# Editing a minibinder against a VapC family toxin

The target is a type II toxin-antitoxin system VapC family toxin from a Planctomycetota bacterium.

Target sequence: MKLYIETSVPNMLYADDAPEKRRVTEVFFEWLDVCAHELFVSAVVAEEIGRAGEPKRTRMRRALEGVRVRTLSMTAQARQIARVYVEAGIVPVRYRNDAAHVAVAVWHRMDVVVSWNMEHLVKVSRIERFNQVNAVLGLPPIRIHTPEEVIDL

Starting binder, 83 residues: DEDEEEAIEALFAFFGRLGPDFAAQAEALLGDEEAARRAVEALGAQLEEIREEADDDDDEETQRRLIKVVALKVFLERAIELQ

All structures and binding effects described here were computed, and only experiments could confirm them.

## 1. p.Phe14Ile/p.Lys68Arg/p.Glu77Val

In the starting binder, Phe14 on helix 1 rested against target Leu137. On helix 4, Lys68 grazed target Val136 and Glu77 formed a salt bridge with target Arg83. Predicted binding was weaker with these edits, so the starting sequence remained the working design. The variant had no reliable placement on the target. Valine cannot form a salt bridge, but no single edit could be blamed.

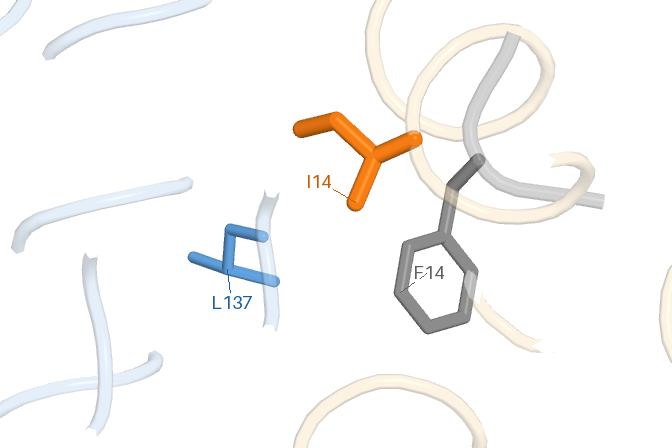
The p.Phe14Ile edit near target Leu137, with the old side chain gray, the new one orange and target residues blue. Only one of the repeated predictions is pictured each time, with dashes for its possible hydrogen bonds; a bond that most other predictions lack is treated as absent in the text.

## 2. p.Glu6Ala

Glu6, on binder helix 1, only brushed target Gln77. Predicted binding was essentially unchanged, and the edit was not kept. Alanine brushed the same residue, while binder Ala10 gained contact with target Gln77 and binder Phe14 left target Leu137. The glutamate probably contributed little.

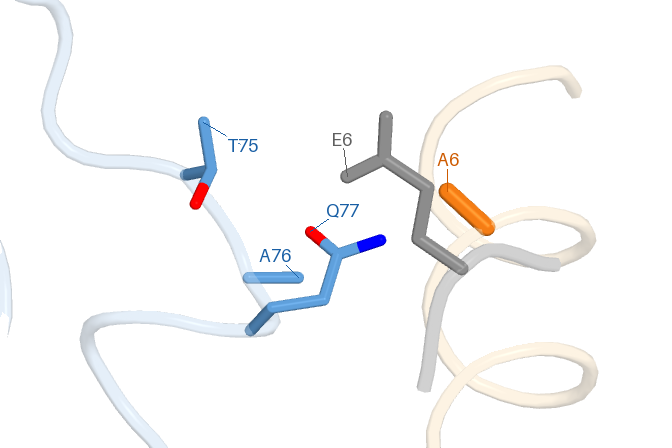
The p.Glu6Ala edit with target Thr75, Ala76 and Gln77.

## 3. p.Ile67Val

Ile67, on binder helix 4, lay against target Gln132, Val133 and Val136. Shortening it gave weaker predicted binding, and isoleucine stayed. Valine, smaller by one carbon, reached the target valines but not Gln132, a loss that may have mattered in this background.

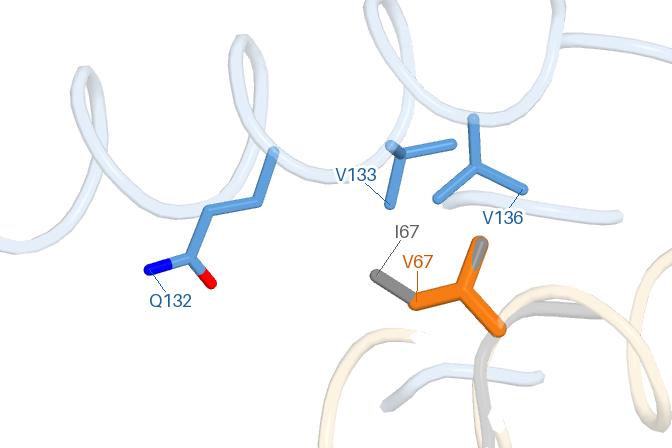
The p.Ile67Val edit with target Gln132, Val133 and Val136.

## 4. p.Phe14Met

This edit replaced only the binder ring that leaned on target Leu137. Predicted binding became much stronger, and the variant became the working design. Met14 settled against target Gln77 and Ile81. Binder Arg17 gained packing with target Trp107 and Leu137, and binder Ala10 with target Gln77. A flexible hydrophobic chain probably fitted where a rigid ring could not, letting helix 1 seat more fully.

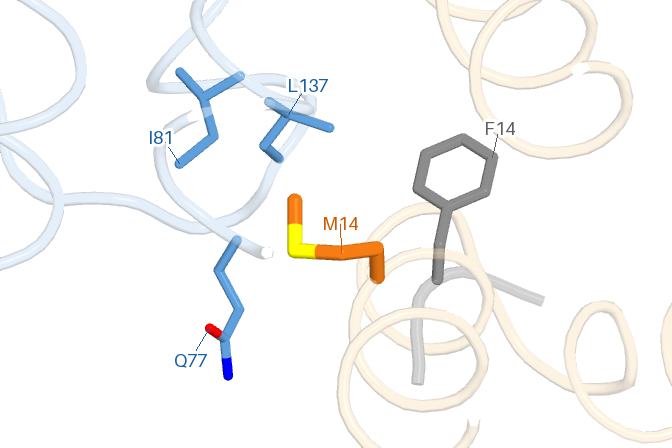
The p.Phe14Met edit with target Gln77, Ile81 and Leu137.

## 5. p.Ala71Val

Ala71, on binder helix 4, sat against target Val84. The variant was rejected with far weaker predicted binding. Valine added contact with target Leu137, but binder Met14 left target Gln77 and binder Arg17 lost its packing on target Trp107 and Leu137. Extra bulk in a tight spot seemed to have disturbed helix 1.

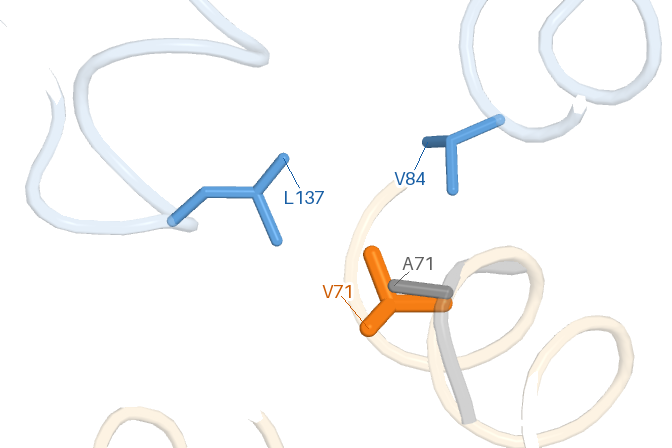
The p.Ala71Val edit with target Val84 and Leu137.

## 6. p.Ala10Ser/p.Val74Ala/p.Glu81Tyr

Binder Ala10 touched target Gln77, binder Val74 nestled among target Arg83, Val84 and Glu87, and binder Glu81 paired with target Arg83. Together the edits left predicted binding much weaker and were dropped. No dependable complex emerged. Removing both hydrophobic bulk and a charge pair was a plausible cause, though the effects could not be separated.

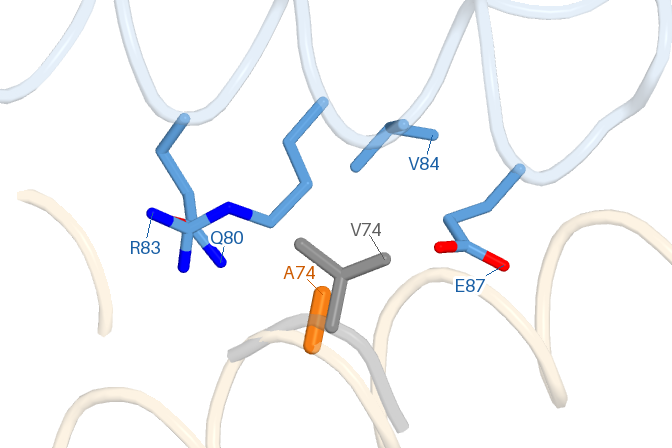
The p.Val74Ala edit with target Gln80, Arg83, Val84 and Glu87.

## 7. p.Gln63Arg/p.Phe75Val/p.Arg78Ile

Along binder helix 4, Gln63 skimmed target Gln132, Phe75 covered target Gln80, Val84 and Leu137, and Arg78 lay against target Gln80. Predicted binding was far weaker, and the working design stood. Binder Arg63 packed against target Gln132 and binder Ile78 against target Gln80 and Arg83. However, binder Val75 held no lasting contact, and binder Ala71 lost target Val84. Losing the broad aromatic ring was the likeliest cause, although it was not tested alone.

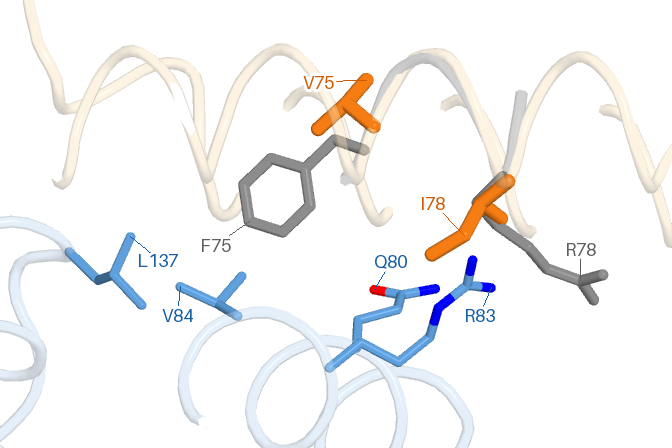
The p.Phe75Val/p.Arg78Ile edits with target Gln80, Arg83, Val84 and Leu137.

## 8. p.Arg17His

Arg17, on binder helix 1, packed against target Trp107 and Leu137 and hydrogen-bonded to the backbone of target Leu137 and the loop residue Gly138. Histidine gave weaker predicted binding and was not adopted. It kept the backbone bonds but missed the tryptophan, suggesting that arginine's length let it serve both sites.

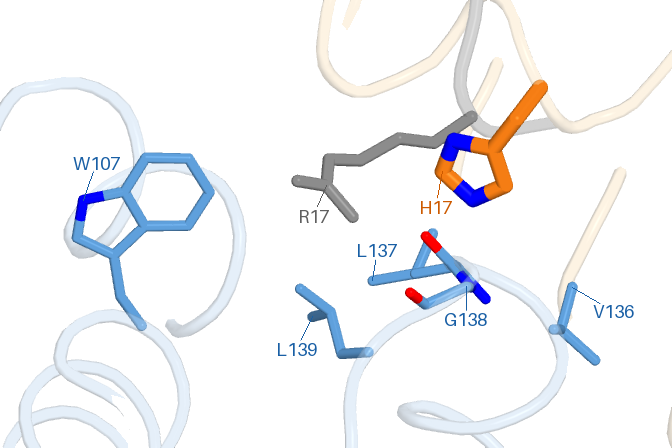
The p.Arg17His edit with target Trp107, Val136, Leu137, Gly138 and Leu139.

## 9. p.Glu77Asp

Binder Glu77 formed a salt bridge with target Arg83. With aspartate, predicted binding was weaker, so glutamate remained. The charge was the same, but the shorter chain apparently could not reach its partner. Binder Arg78 also came close to target Arg83, a potentially repulsive pairing.

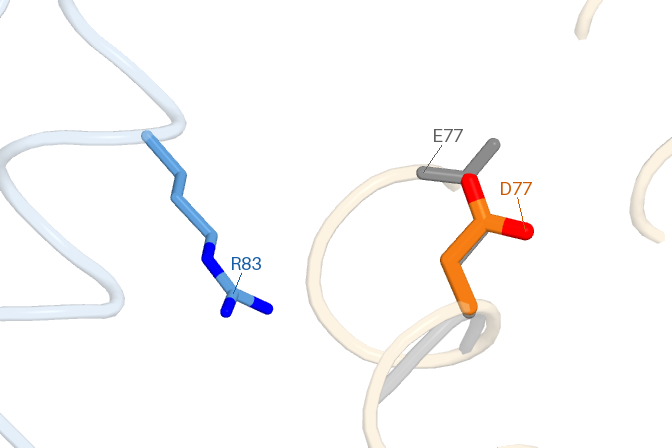
The p.Glu77Asp edit with target Arg83.

## 10. p.Val70Tyr

Val70, on binder helix 4, fitted against target Val84, Glu87 and Ala88. Much weaker predicted binding ruled this variant out. Its position on the target was uncertain, so there were no contacts to interpret, but tyrosine was probably too large for the site.

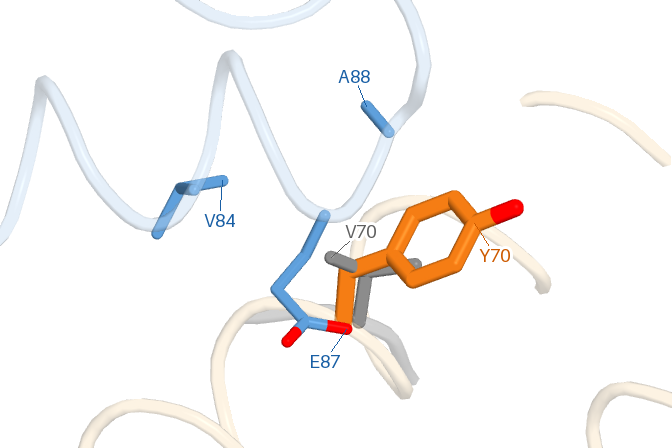
The p.Val70Tyr edit with target Val84, Glu87 and Ala88.

## 11. p.Leu11Glu/p.Met14Gln/p.Arg17Asn

On binder helix 1, Leu11 had no stable partner, Met14 touched target Gln77 and Ile81, and Arg17 spanned target Trp107, Leu137 and Gly138. The combination was set aside because predicted binding was weaker. Binder Glu11 barely met the target, while binder Gln14 hydrogen-bonded to target Gln77 and reached Trp107 but lost Ile81. Binder Asn17 touched target Gly138 without the backbone bonds. The new contacts apparently did not repay these losses.

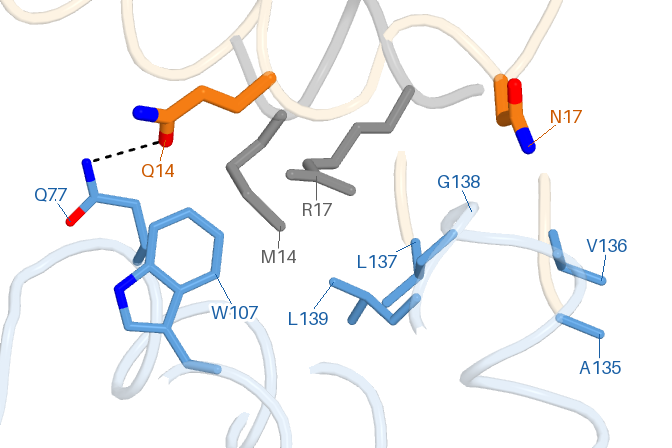
The p.Met14Gln/p.Arg17Asn edits with target Gln77, Trp107 and Ala135 through Leu139.

## 12. p.Met14Ala/p.Arg17Lys/p.Arg78Glu

Binder Met14 and Arg17 tied helix 1 to target Gln77, Ile81, Trp107 and the Gly138 loop, while binder Arg78 touched target Gln80. Predicted binding came out weaker, and none of the edits was kept. The binder shifted, and its Glu78 formed salt bridges with target Arg79 and Arg83, but its Ala14 and Lys17 held no consistent contacts. Better charge matching seemed unable to offset the loosening of helix 1.

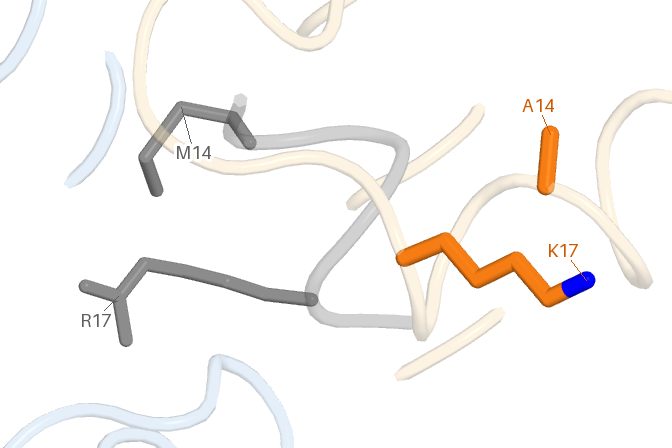
The p.Met14Ala/p.Arg17Lys edits, with the old binder laid onto the new pose and no target residue near enough to draw.

## 13. p.Val70Leu

This edit lengthened the binder side chain facing target Val84, Glu87 and Ala88. Predicted binding was weaker, and valine stayed. Leucine lost target Val84, and binder Arg51 on helix 3 lost its hydrogen bond to the backbone of target Glu87. As with tyrosine, though less severely, added size seemed unwelcome.

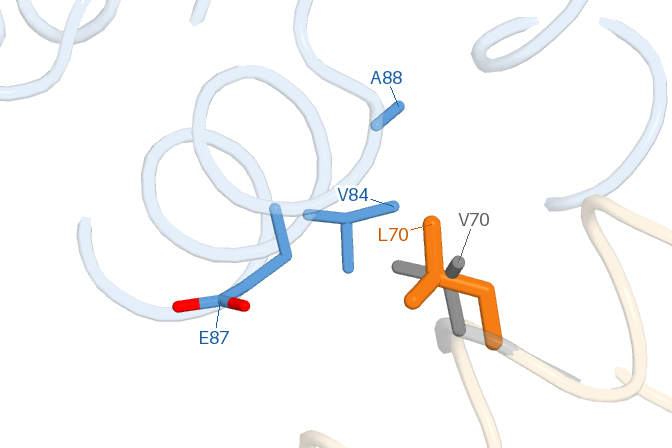
The p.Val70Leu edit with target Val84, Glu87 and Ala88.

## 14. p.Lys68Met

Binder Lys68 made only glancing contact with target Val136. The edit produced much weaker predicted binding and was discarded. Methionine grazed the same residue, so local contacts did not explain the result. The effect may have been indirect, since binder Arg17 lost its backbone bond to target Leu137 and binder Leu18 lost its packing there.

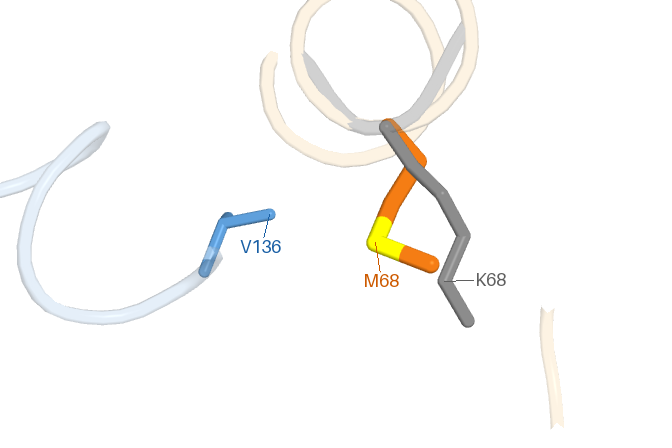
The p.Lys68Met edit with target Val136.

## 15. p.Ala7Glu

Ala7, early in binder helix 1, had no regular contact with the target. Glutamate gave stronger predicted binding and joined Met14 in the working design. It packed against target Ala76, although binder Val70 lost target Val84 and binder Arg78 lost target Gln80. Its negative charge may have suited nearby target Arg79, but no salt bridge appeared in this variant.

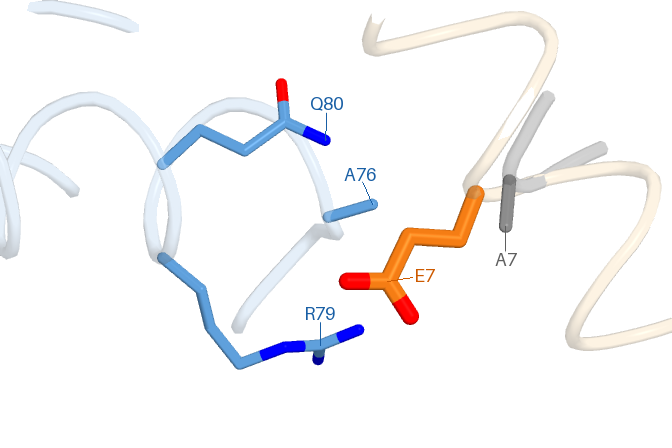
The p.Ala7Glu edit with target Ala76, Arg79 and Gln80.

## 16. p.Leu11Ala

In the updated working design, binder Leu11 rested on target Gln80. Predicted binding was weaker with alanine, so leucine was retained. Alanine scarcely reached that glutamine. Salt bridges appeared from binder Glu7 to target Arg79 and from binder Glu77 to target Arg83, but they apparently did not make up for the lost packing.

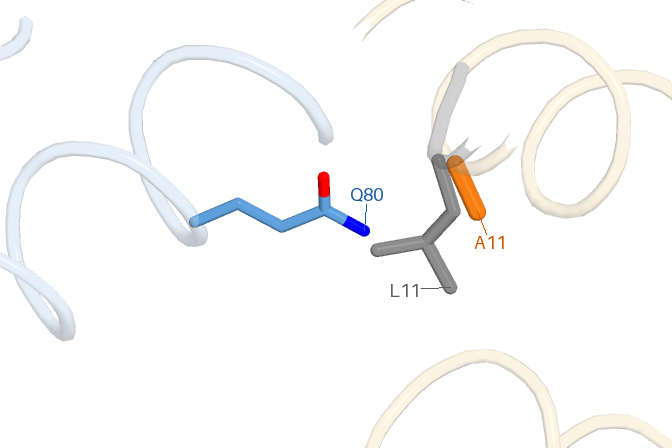
The p.Leu11Ala edit with target Gln80.

## 17. p.Glu7Arg

This edit reversed the charge of the binder residue touching target Ala76. Predicted binding became far weaker, and Glu7 stayed. Arginine found no steady partner, and binder Leu11 lost target Gln80. Repulsion from target Arg79 would fit the order seen here, with glutamate ahead of alanine and arginine well behind glutamate.

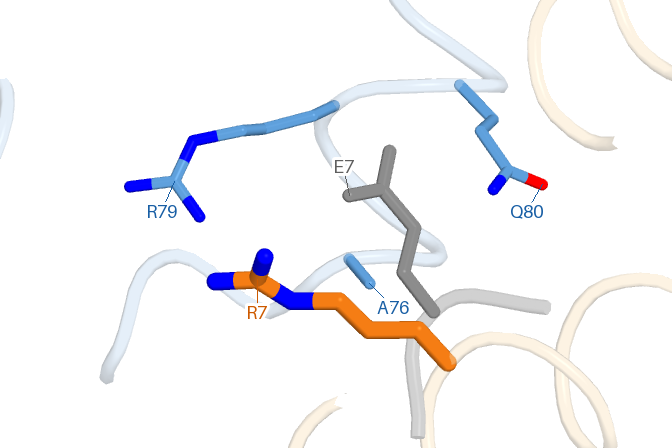
The p.Glu7Arg edit with target Ala76, Arg79 and Gln80.

## 18. p.Ile67Val

Binder Ile67 still met target Gln132, Val133 and Val136 when this edit was repeated alongside Met14 and Glu7. Predicted binding was about the same, and the working design was unchanged. Valine again lost target Gln132, so its contacts did not explain the difference from variant 3. The remodelled helix 1 may have made that loss easier to tolerate.

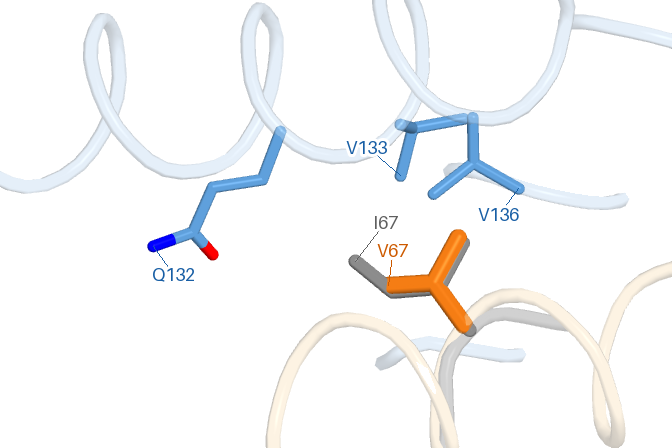
The repeated p.Ile67Val edit with target Gln132, Val133 and Val136.

## 19. p.Ala10Ile/p.Leu66Tyr/p.Val70Thr

Binder Ala10 touched target Gln77, binder Leu66 had no persistent contact, and binder Val70 lay against target Glu87 and Ala88. Predicted binding was stronger, and all the edits entered the working design. Binder Ile10 extended to target Ala76, while binder Tyr66 brushed target Glu87 and Ala88, and the valine-sized Thr70 kept packing against both. Binder Gln63 gained a hydrogen bond to target Gln132, and binder Arg78 regained target Gln80. Broader packing may have helped, but no edit could be credited individually.

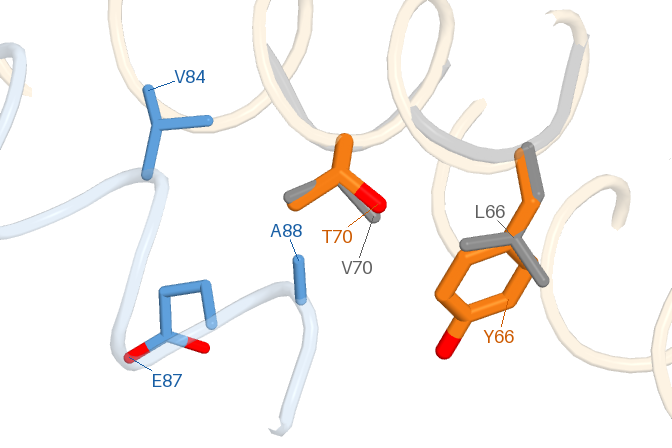
The p.Leu66Tyr/p.Val70Thr edits with target Val84, Glu87 and Ala88.

## What the target wants from a binder

The best design was variant 19, carrying p.Ala7Glu/p.Ala10Ile/p.Phe14Met/p.Leu66Tyr/p.Val70Thr. Its predicted binding was much stronger than that of the starting binder, and its interface was modelled with confidence.

Final sequence: DEDEEEEIEILFAMFGRLGPDFAAQAEALLGDEEAARRAVEALGAQLEEIREEADDDDDEETQRRYIKVTALKVFLERAIELQ

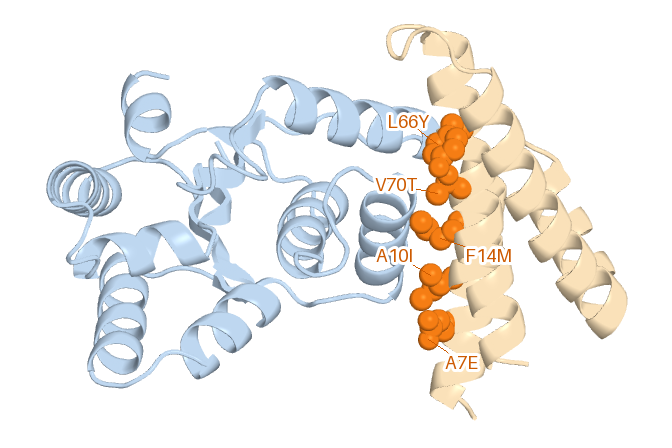
The final complex, with the target pale blue, the binder pale orange and side chains that differ from the start as orange spheres.

On binder helix 1, the predictions favored flexible, hydrophobic Met14 against target Gln77 and Ile81, and long Arg17 reaching both target Trp107 and the backbone of Leu137 and Gly138. They also favored acidic Glu7 by target Ala76 and the bulk of Leu11 against target Gln80. Binder Ile10 was supported only as part of a combination.

On binder helix 4, they favored small Ala71 against target Val84, a compact side chain at position 70, and isoleucine at 67, where valine was tolerated in one background. Hydrophobic Val74 and aromatic Phe75 covered the surface around target Val84, though neither was edited alone. Binder Glu77 was preferred to aspartate, even though its salt bridge was not a steady feature of the final model.

The predictions argued against adding bulk at binder positions 70 and 71, placing a positive charge at 7, shortening 11 or 17, and replacing Lys68 with methionine. New salt bridges did not rescue variants that had given up packing.